Engineer: The site on this target, an ImmA/IrrE family metallo-endopeptidase from Streptococcus, mixes greasy side chains with charged groups and exposed backbone. How does an 85-residue helical minibinder cover the first without leaving the others short of partners?

The target sequence: MSELYTKIWKQAHQEIYSFIKMTKMKAEHYTFENYFNYIVEKNKIKVMSHHFENNLILGITMIDSLGTSISYESSNIETRQNFTKCHELGHLILKHNGGVFTELQKNHTPIEIEADFFASIIMAPDIVLLYKILYMKATYKQLIQDLKISNQALTIRLNYFLQTYSTKTKTEIHEIIDNYKRHTHSKNEITDLLNESKEFIIKNYQNILVDEAELIDYYTDNFDFFTNQDLPILSEKRIQKYIKQKHSKISTWAYYDKGNTIWYAWNTTKLSQEKAFKMVKSLHLLKQIKTSM

The starting binder: MSEKIKELAKKAKELNKRISGDEENAEEVAEALAKYLESEPDSEESRERLKELVKLLFGPGMRDEKSNKEQEELLNEAIRYKEER

Folding the sequences together gives this model.
Amino acid sequence: MSELYTKIWKQAHQEIYSFIKMTKMKAEHYTFENYFNYIVEKNKIKVMSHHFENNLILGITMIDSLGTSISYESSNIETRQNFTKCHELGHLILKHNGGVFTELQKNHTPIEIEADFFASIIMAPDIVLLYKILYMKATYKQLIQDLKISNQALTIRLNYFLQTYSTKTKTEIHEIIDNYKRHTHSKNEITDLLNESKEFIIKNYQNILVDEAELIDYYTDNFDFFTNQDLPILSEKRIQKYIKQKHSKISTWAYYDKGNTIWYAWNTTKLSQEKAFKMVKSLHLLKQIKTSM
Amino acid sequence: MSEKIKELAKKAKELNKRISGDEENAEEVAEALAKYLESEPDSEESRERLKELVKLLFGPGMRDEKSNKEQEELLNEAIRYKEER
Repeated sequence: MSELYTKIWKQAHQEIYSFIKMTKMKAEHYTFENYFNYIVEKNKIKVMSHHFENNLILGITMIDSLGTSISYESSNIETRQNFTKCHELGHLILKHNGGVFTELQKNHTPIEIEADFFASIIMAPDIVLLYKILYMKATYKQLIQDLKISNQALTIRLNYFLQTYSTKTKTEIHEIIDNYKRHTHSKNEITDLLNESKEFIIKNYQNILVDEAELIDYYTDNFDFFTNQDLPILSEKRIQKYIKQKHSKISTWAYYDKGNTIWYAWNTTKLSQEKAFKMVKSLHLLKQIKTSM
Repeated sequence: MSEKIKELAKKAKELNKRISGDEENAEEVAEALAKYLESEPDSEESRERLKELVKLLFGPGMRDEKSNKEQEELLNEAIRYKEER
């Protein structure tokens, strides 16, 4: 496995696993679109399309003082457009140097190869592939439909995915993927391989830490009230200080009762301190009722 | 250099000058377009010149969709000419 792929593999999974954990997205419903749309909204990216003759320019990323724009070839089929969107987003996420990046049908430079690796992983993350293939018993065709990925892109993605977790040769892995594509065997070799590797794949997912600032911003932007049961780090003084400094409309406080502490946060423009107190008290009472049963 | 290439390069210069207001950028667009059109249709050199041309056309500050569409059409005219060669 190349050092370049391993670098991008780590960066892409940090991004996508963080997103999945932060939003509590279910792997069974995963598509790249949720992550793409989140990043677009968060970074105020202008998404547009273009049409160039013979589809010579698949995508464009522009980064300058006016902001970030992504453009994709409008006449390409949907799965190509999907890959292009992820590829162009890769230039931003991977912090590639330059103001304009163009995706041509032939990609030879390291930064274009990096963006391809990023796109491949965002289209089909390791934990999502594990869940769909091993636990949902998805066929190759079902993966194409579910993930909105092309045949060629999925084949390439599966080769890298299986090589990451197997000691089998590239030739053996190609044969396993070919058999999976054809449904020509009652015995599913890809399932056997994944059963041997599932603990490592799950551990890699479990070990990814969510970016604290992003997690806090997500909660403060999307909820008028939350507690350290929703966001465990809320109990930390440094996090309360961060919220006070960056989110002036959000207040934090502690509720104490019988050795129990609940740290809570609320939007002061939407909720009074008194109402927030009543909400945390009600939550505490409900928790006591459940634990006494 | 063919008369068609000279015509397209002049058109590119005039269009970009009107849109960008930057004579130096307009000269670079015209030169990049001519070099692209003179290169081999499917070569590493041709691809690099296309990337340079796109960078000059869609460079910083050119977020106006109408202006981008005008330069898009110019690029398409150039691609058609090069492909027919």

Analyst: We can compare swaps, each against the running best. All structures and outcomes here are model predictions, and experiments might show something different.

Engineer: The first round is K55M+N76L, on binder helices 3 and 4. How does it fare?

Analyst: It scores far below the start. Binder K55 originally rests on target V100, while N76 lies against target F52 and E53 and hydrogen-bonds to the backbone of H51 and E53. Leucine cannot make those bonds, a plausible cause, but the variant has no reliable placement and neither swap is isolated.

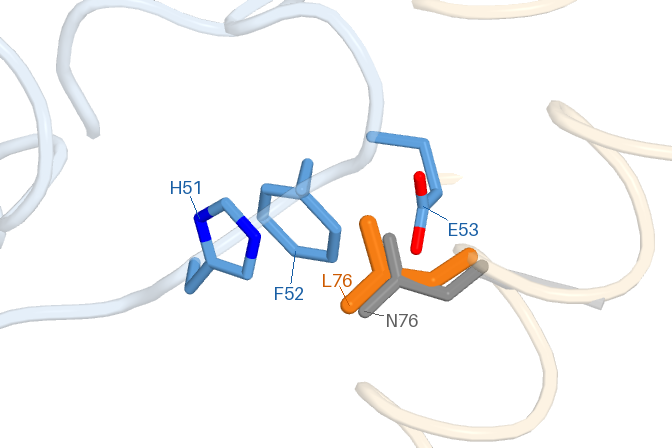
N76L is overlaid on the earlier pose near target H51, F52 and E53, with the old side chain gray, the new one orange and target residues blue. Throughout, dashed lines are the polar contacts of just the one model drawn; a bond that most other predictions lack is treated as absent in the text.

Engineer: What about K51N, on helix 3?

Analyst: It is predicted to be harmless, with no gain, so the start remains the running best. The lysine leans on target L104, whereas asparagine hydrogen-bonds to target T102, apparently an even trade.

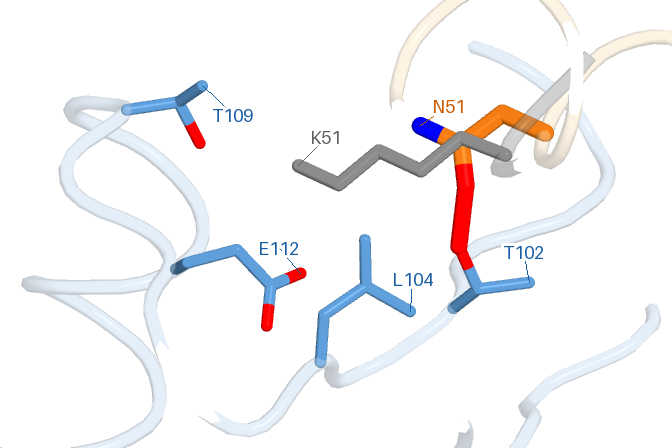
K51N is shown with target T102, L104, T109 and E112.

Engineer: And I79L, on helix 4?

Analyst: That is predicted to impair binding severely. The isoleucine fits against target E53 and L56, and with leucine the binder cannot be placed with confidence. The two are equal in size but branch at different carbons, so shape probably matters here.

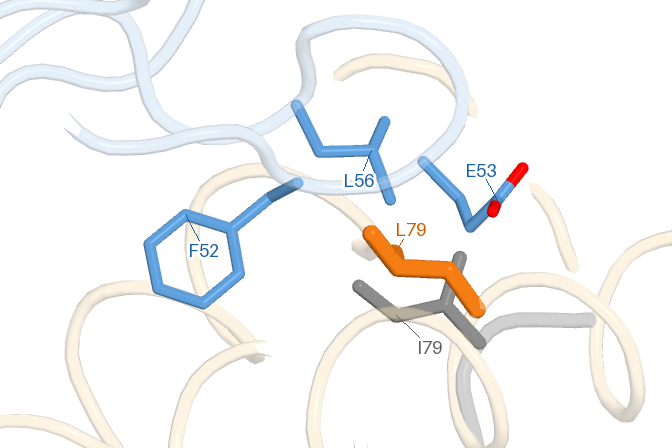
I79L is overlaid on the earlier pose beside target F52, E53 and L56.

Engineer: What does R47V+K51H do on helix 3?

Analyst: It scores level with the start and is not kept. Binder R47 touches target L104 and K106, and valine retains only L104. The histidine leaves target L104 to pack against and hydrogen-bond with T102, which may offset the losses.

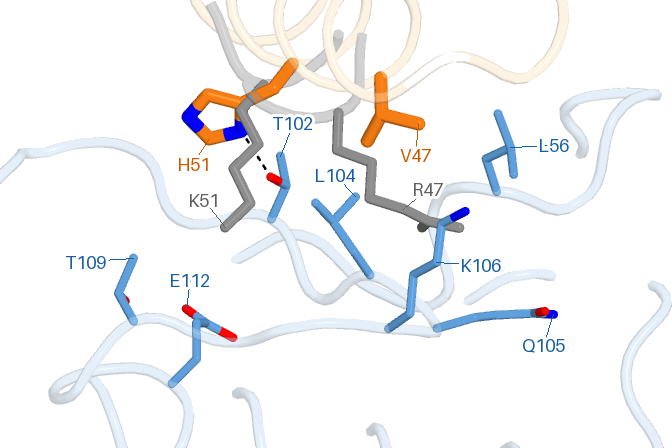
R47V+K51H is shown with nearby target residues, including T102, L104 and K106.

Engineer: How about V54Y, further along that helix?

Analyst: It is computed to be unfavorable. Valine nestles among target I57, I60 and T102. Tyrosine keeps only I60 of these and reaches target F52, while binder R63 loses its salt bridge to target D64. The ring may be too bulky, shifting the helix.

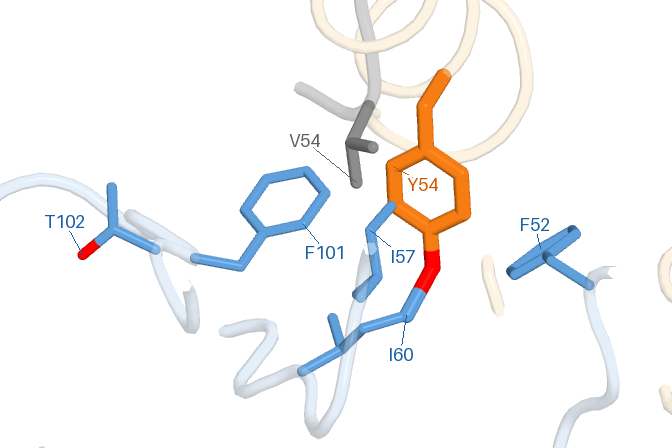
V54Y is shown among target F52, I57, I60, F101 and T102.

Engineer: Next comes E72D, on helix 4.

Analyst: It is predicted to be very harmful. The glutamate lies along target H50, H51 and F52 and hydrogen-bonds to the H51 backbone. Aspartate keeps the charge but is one carbon shorter, so lost reach is a likely cause, though there is no trustworthy pose to confirm it.

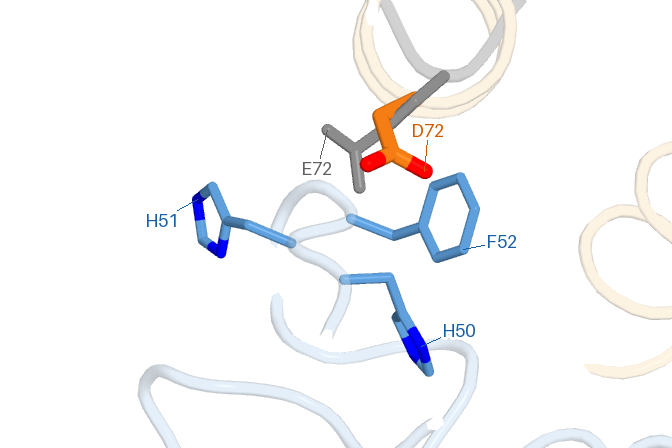
E72D is overlaid on the earlier pose next to target H50, H51 and F52.

Engineer: And N68F, a turn earlier on the same helix?

Analyst: It is predicted to improve binding and becomes the running best. Asparagine has no stable contact, while phenylalanine settles on target M48 and H50. Burying the ring against those strand residues probably outweighs the packing that binder E72 loses with target H51.

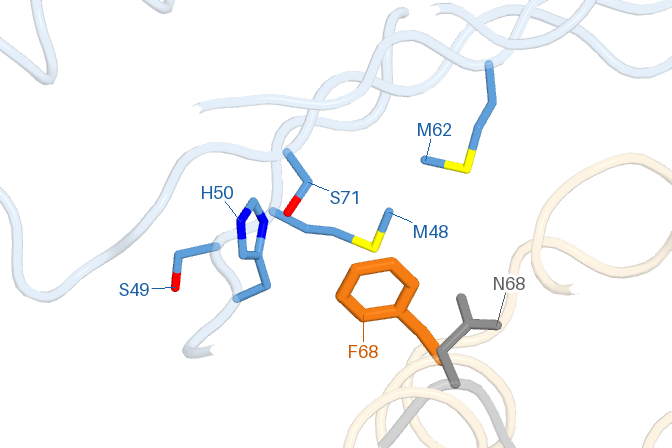
N68F is shown with target M48, S49, H50, M62 and S71.

Engineer: With F68 carried forward, what does R63Y do on helix 3?

Analyst: It is computed to be neutral, so arginine stays. Binder R63 forms a salt bridge with target D64, touches target M62 and makes a backbone hydrogen bond to K46. Tyrosine only grazes K46. Other contacts rearrange, and a new backbone hydrogen bond from binder G61 to target D64 may help compensate.

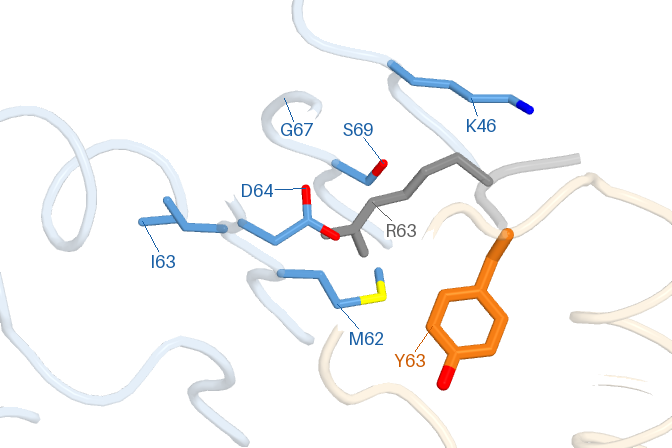
R63Y is shown near target K46, M62, D64 and S69.

Engineer: What happens with K51D+V54H, both on helix 3?

Analyst: The pair scores far below the running best. Aspartate trades target L104 for a hydrogen bond to T102. Histidine presses on target F52 and I57, where valine only brushes I57, I60 and T102. Binder L50 also loses target I57, and binder I79 loses target E53. Crowding at position 54 would fit the tyrosine result, but the new negative charge could contribute too.

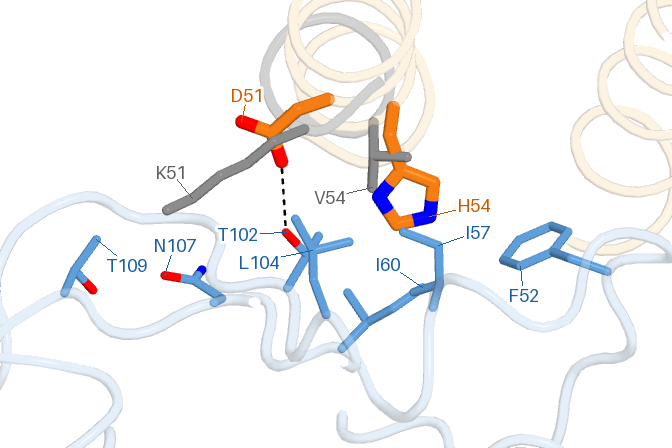
K51D+V54H is shown with target residues including F52, I57, T102 and L104.

Engineer: And L75F+N76I, on helix 4?

Analyst: That round is predicted to impair binding. Phenylalanine keeps leucine's contact with target F52 and adds I57, but isoleucine merely skims target H51, F52 and E53, without asparagine's hydrogen bonds to the backbone. Both variants that replace binder N76 fall behind, suggesting those bonds matter, although neither changes it alone.

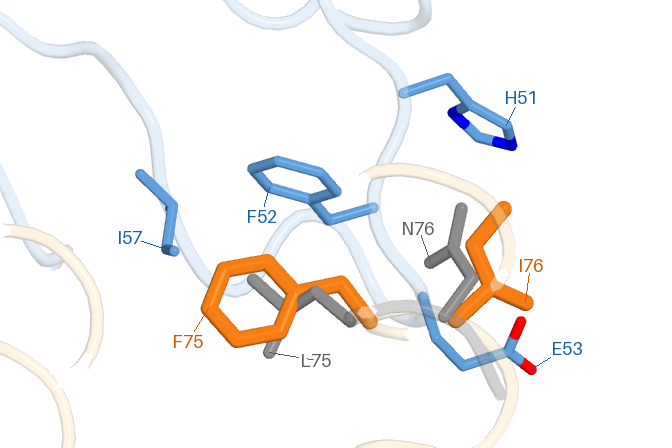
L75F+N76I is shown beside target H51, F52, E53 and I57.

Engineer: Does K35E, on helix 2, change anything?

Analyst: It is predicted to be harmless and is not carried forward. Neither side chain holds a contact with the target, which probably explains why reversing the charge is tolerated.

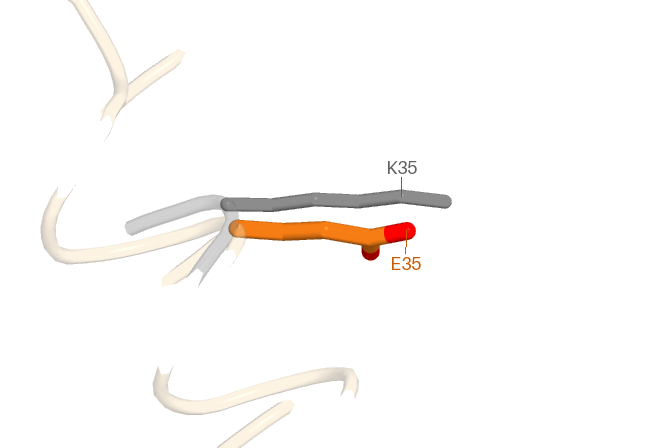
K35E is shown with no target residue close enough to draw.

Engineer: What about R47I, back on helix 3?

Analyst: It scores about the same as the running best, which stands. Arginine rests on target L104, and isoleucine makes only glancing contact there. Together with the earlier valine, this suggests the position does not need its charge.

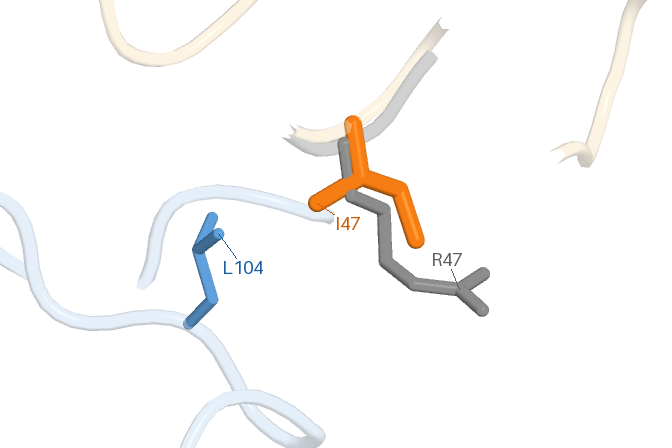
R47I is shown next to target L104.

Engineer: How does Y36Q+E72L fare, across helices 2 and 4?

Analyst: It is computed to be neutral and is set aside. Glutamine gives up tyrosine's faint touch on target N54. Leucine loses the hydrogen bond to the target H51 backbone but still covers H50 and F52. Compared with aspartate, this suggests that packing matters more than charge at binder position 72, though this variant also carries Q36 and F68.

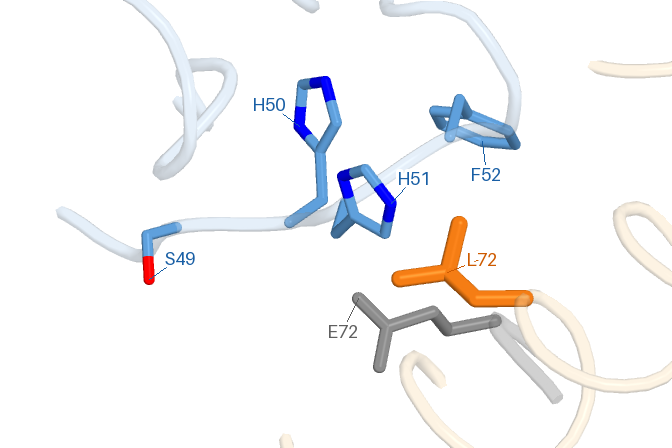
E72L is shown with target S49, H50, H51 and F52.

Engineer: And R63E, on helix 3?

Analyst: It is computed to be strongly unfavorable. Arginine's contacts with target K46, M62 and D64 vanish, glutamate finds no lasting partner, and the binder sits differently. Since tyrosine is tolerated, repulsion from target D64 is a likelier cause than the missing salt bridge alone.

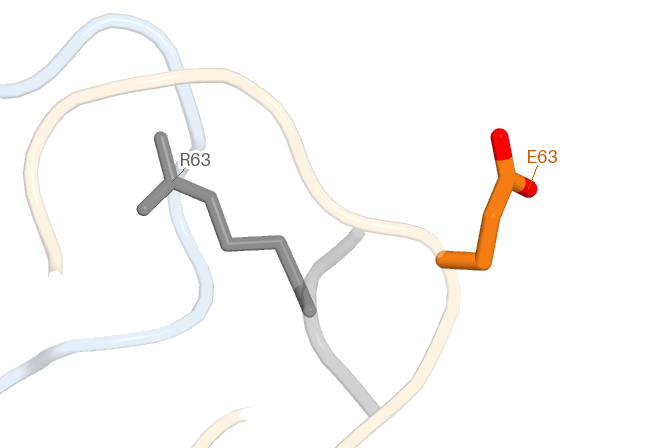
R63E is shown with the earlier binder overlaid on the variant's pose and no target residue close enough to draw.

Engineer: What about Y36W+V54A, on helices 2 and 3?

Analyst: The pair is predicted to be helpful and becomes the running best. Tryptophan lies against target L56, where tyrosine only grazes N54. Alanine lightly touches target V100 and T102, in place of valine's slight contacts with I57, I60 and T102. Binder F58 and F68 both gain target I60, perhaps because the smaller side chain makes room. Either swap, or both, could be responsible.

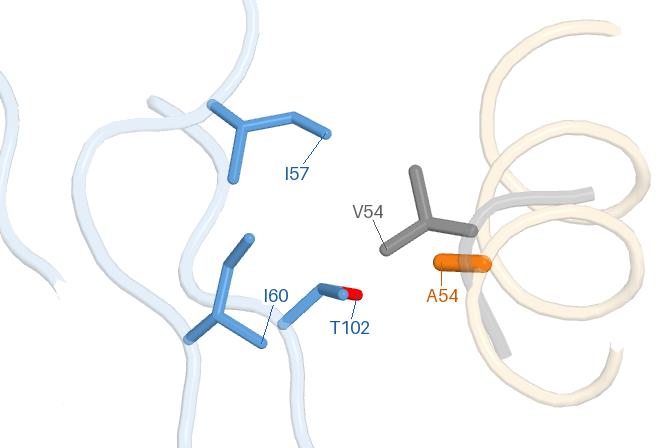
V54A is shown near target I57, I60 and T102.

Engineer: Which design ranks highest overall?

Analyst: The one carrying Y36W+V54A+N68F. It scores far above the start, and its interface is modelled with confidence.

Its sequence: MSEKIKELAKKAKELNKRISGDEENAEEVAEALAKWLESEPDSEESRERLKELAKLLFGPGMRDEKSFKEQEELLNEAIRYKEER

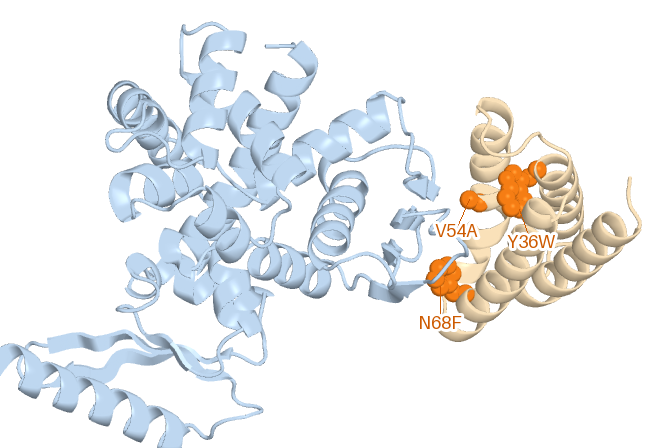
The whole final complex is shown with the target pale blue, the binder pale orange and the side chains changed by Y36W+V54A+N68F as orange spheres.

Engineer: So what does this target want from a binder?

Analyst: The predictions favor hydrophobic cover from helices 3 and 4, with polar partners for the target's loop backbone. An aromatic ring at binder position 68 covers target M48, H50 and I60, and binder F58 and L75 meet target F52. Along that loop, the favored binder has glutamate or leucine at 72, isoleucine at 79 and probably a hydrogen-bonding asparagine at 76. Tryptophan at 36 and a small residue at 54 are favored as a pair. Binder M62, R80 and E83 also make modelled contacts, though no swap tests them.

Binder positions 35 and 47 look tolerant, and 51 accepts asparagine or histidine. The predictions argue against bulk at 54, negative charge at 63, shortening 72 to aspartate, moving the branch at 79 and, less certainly, a nonpolar side chain at 76.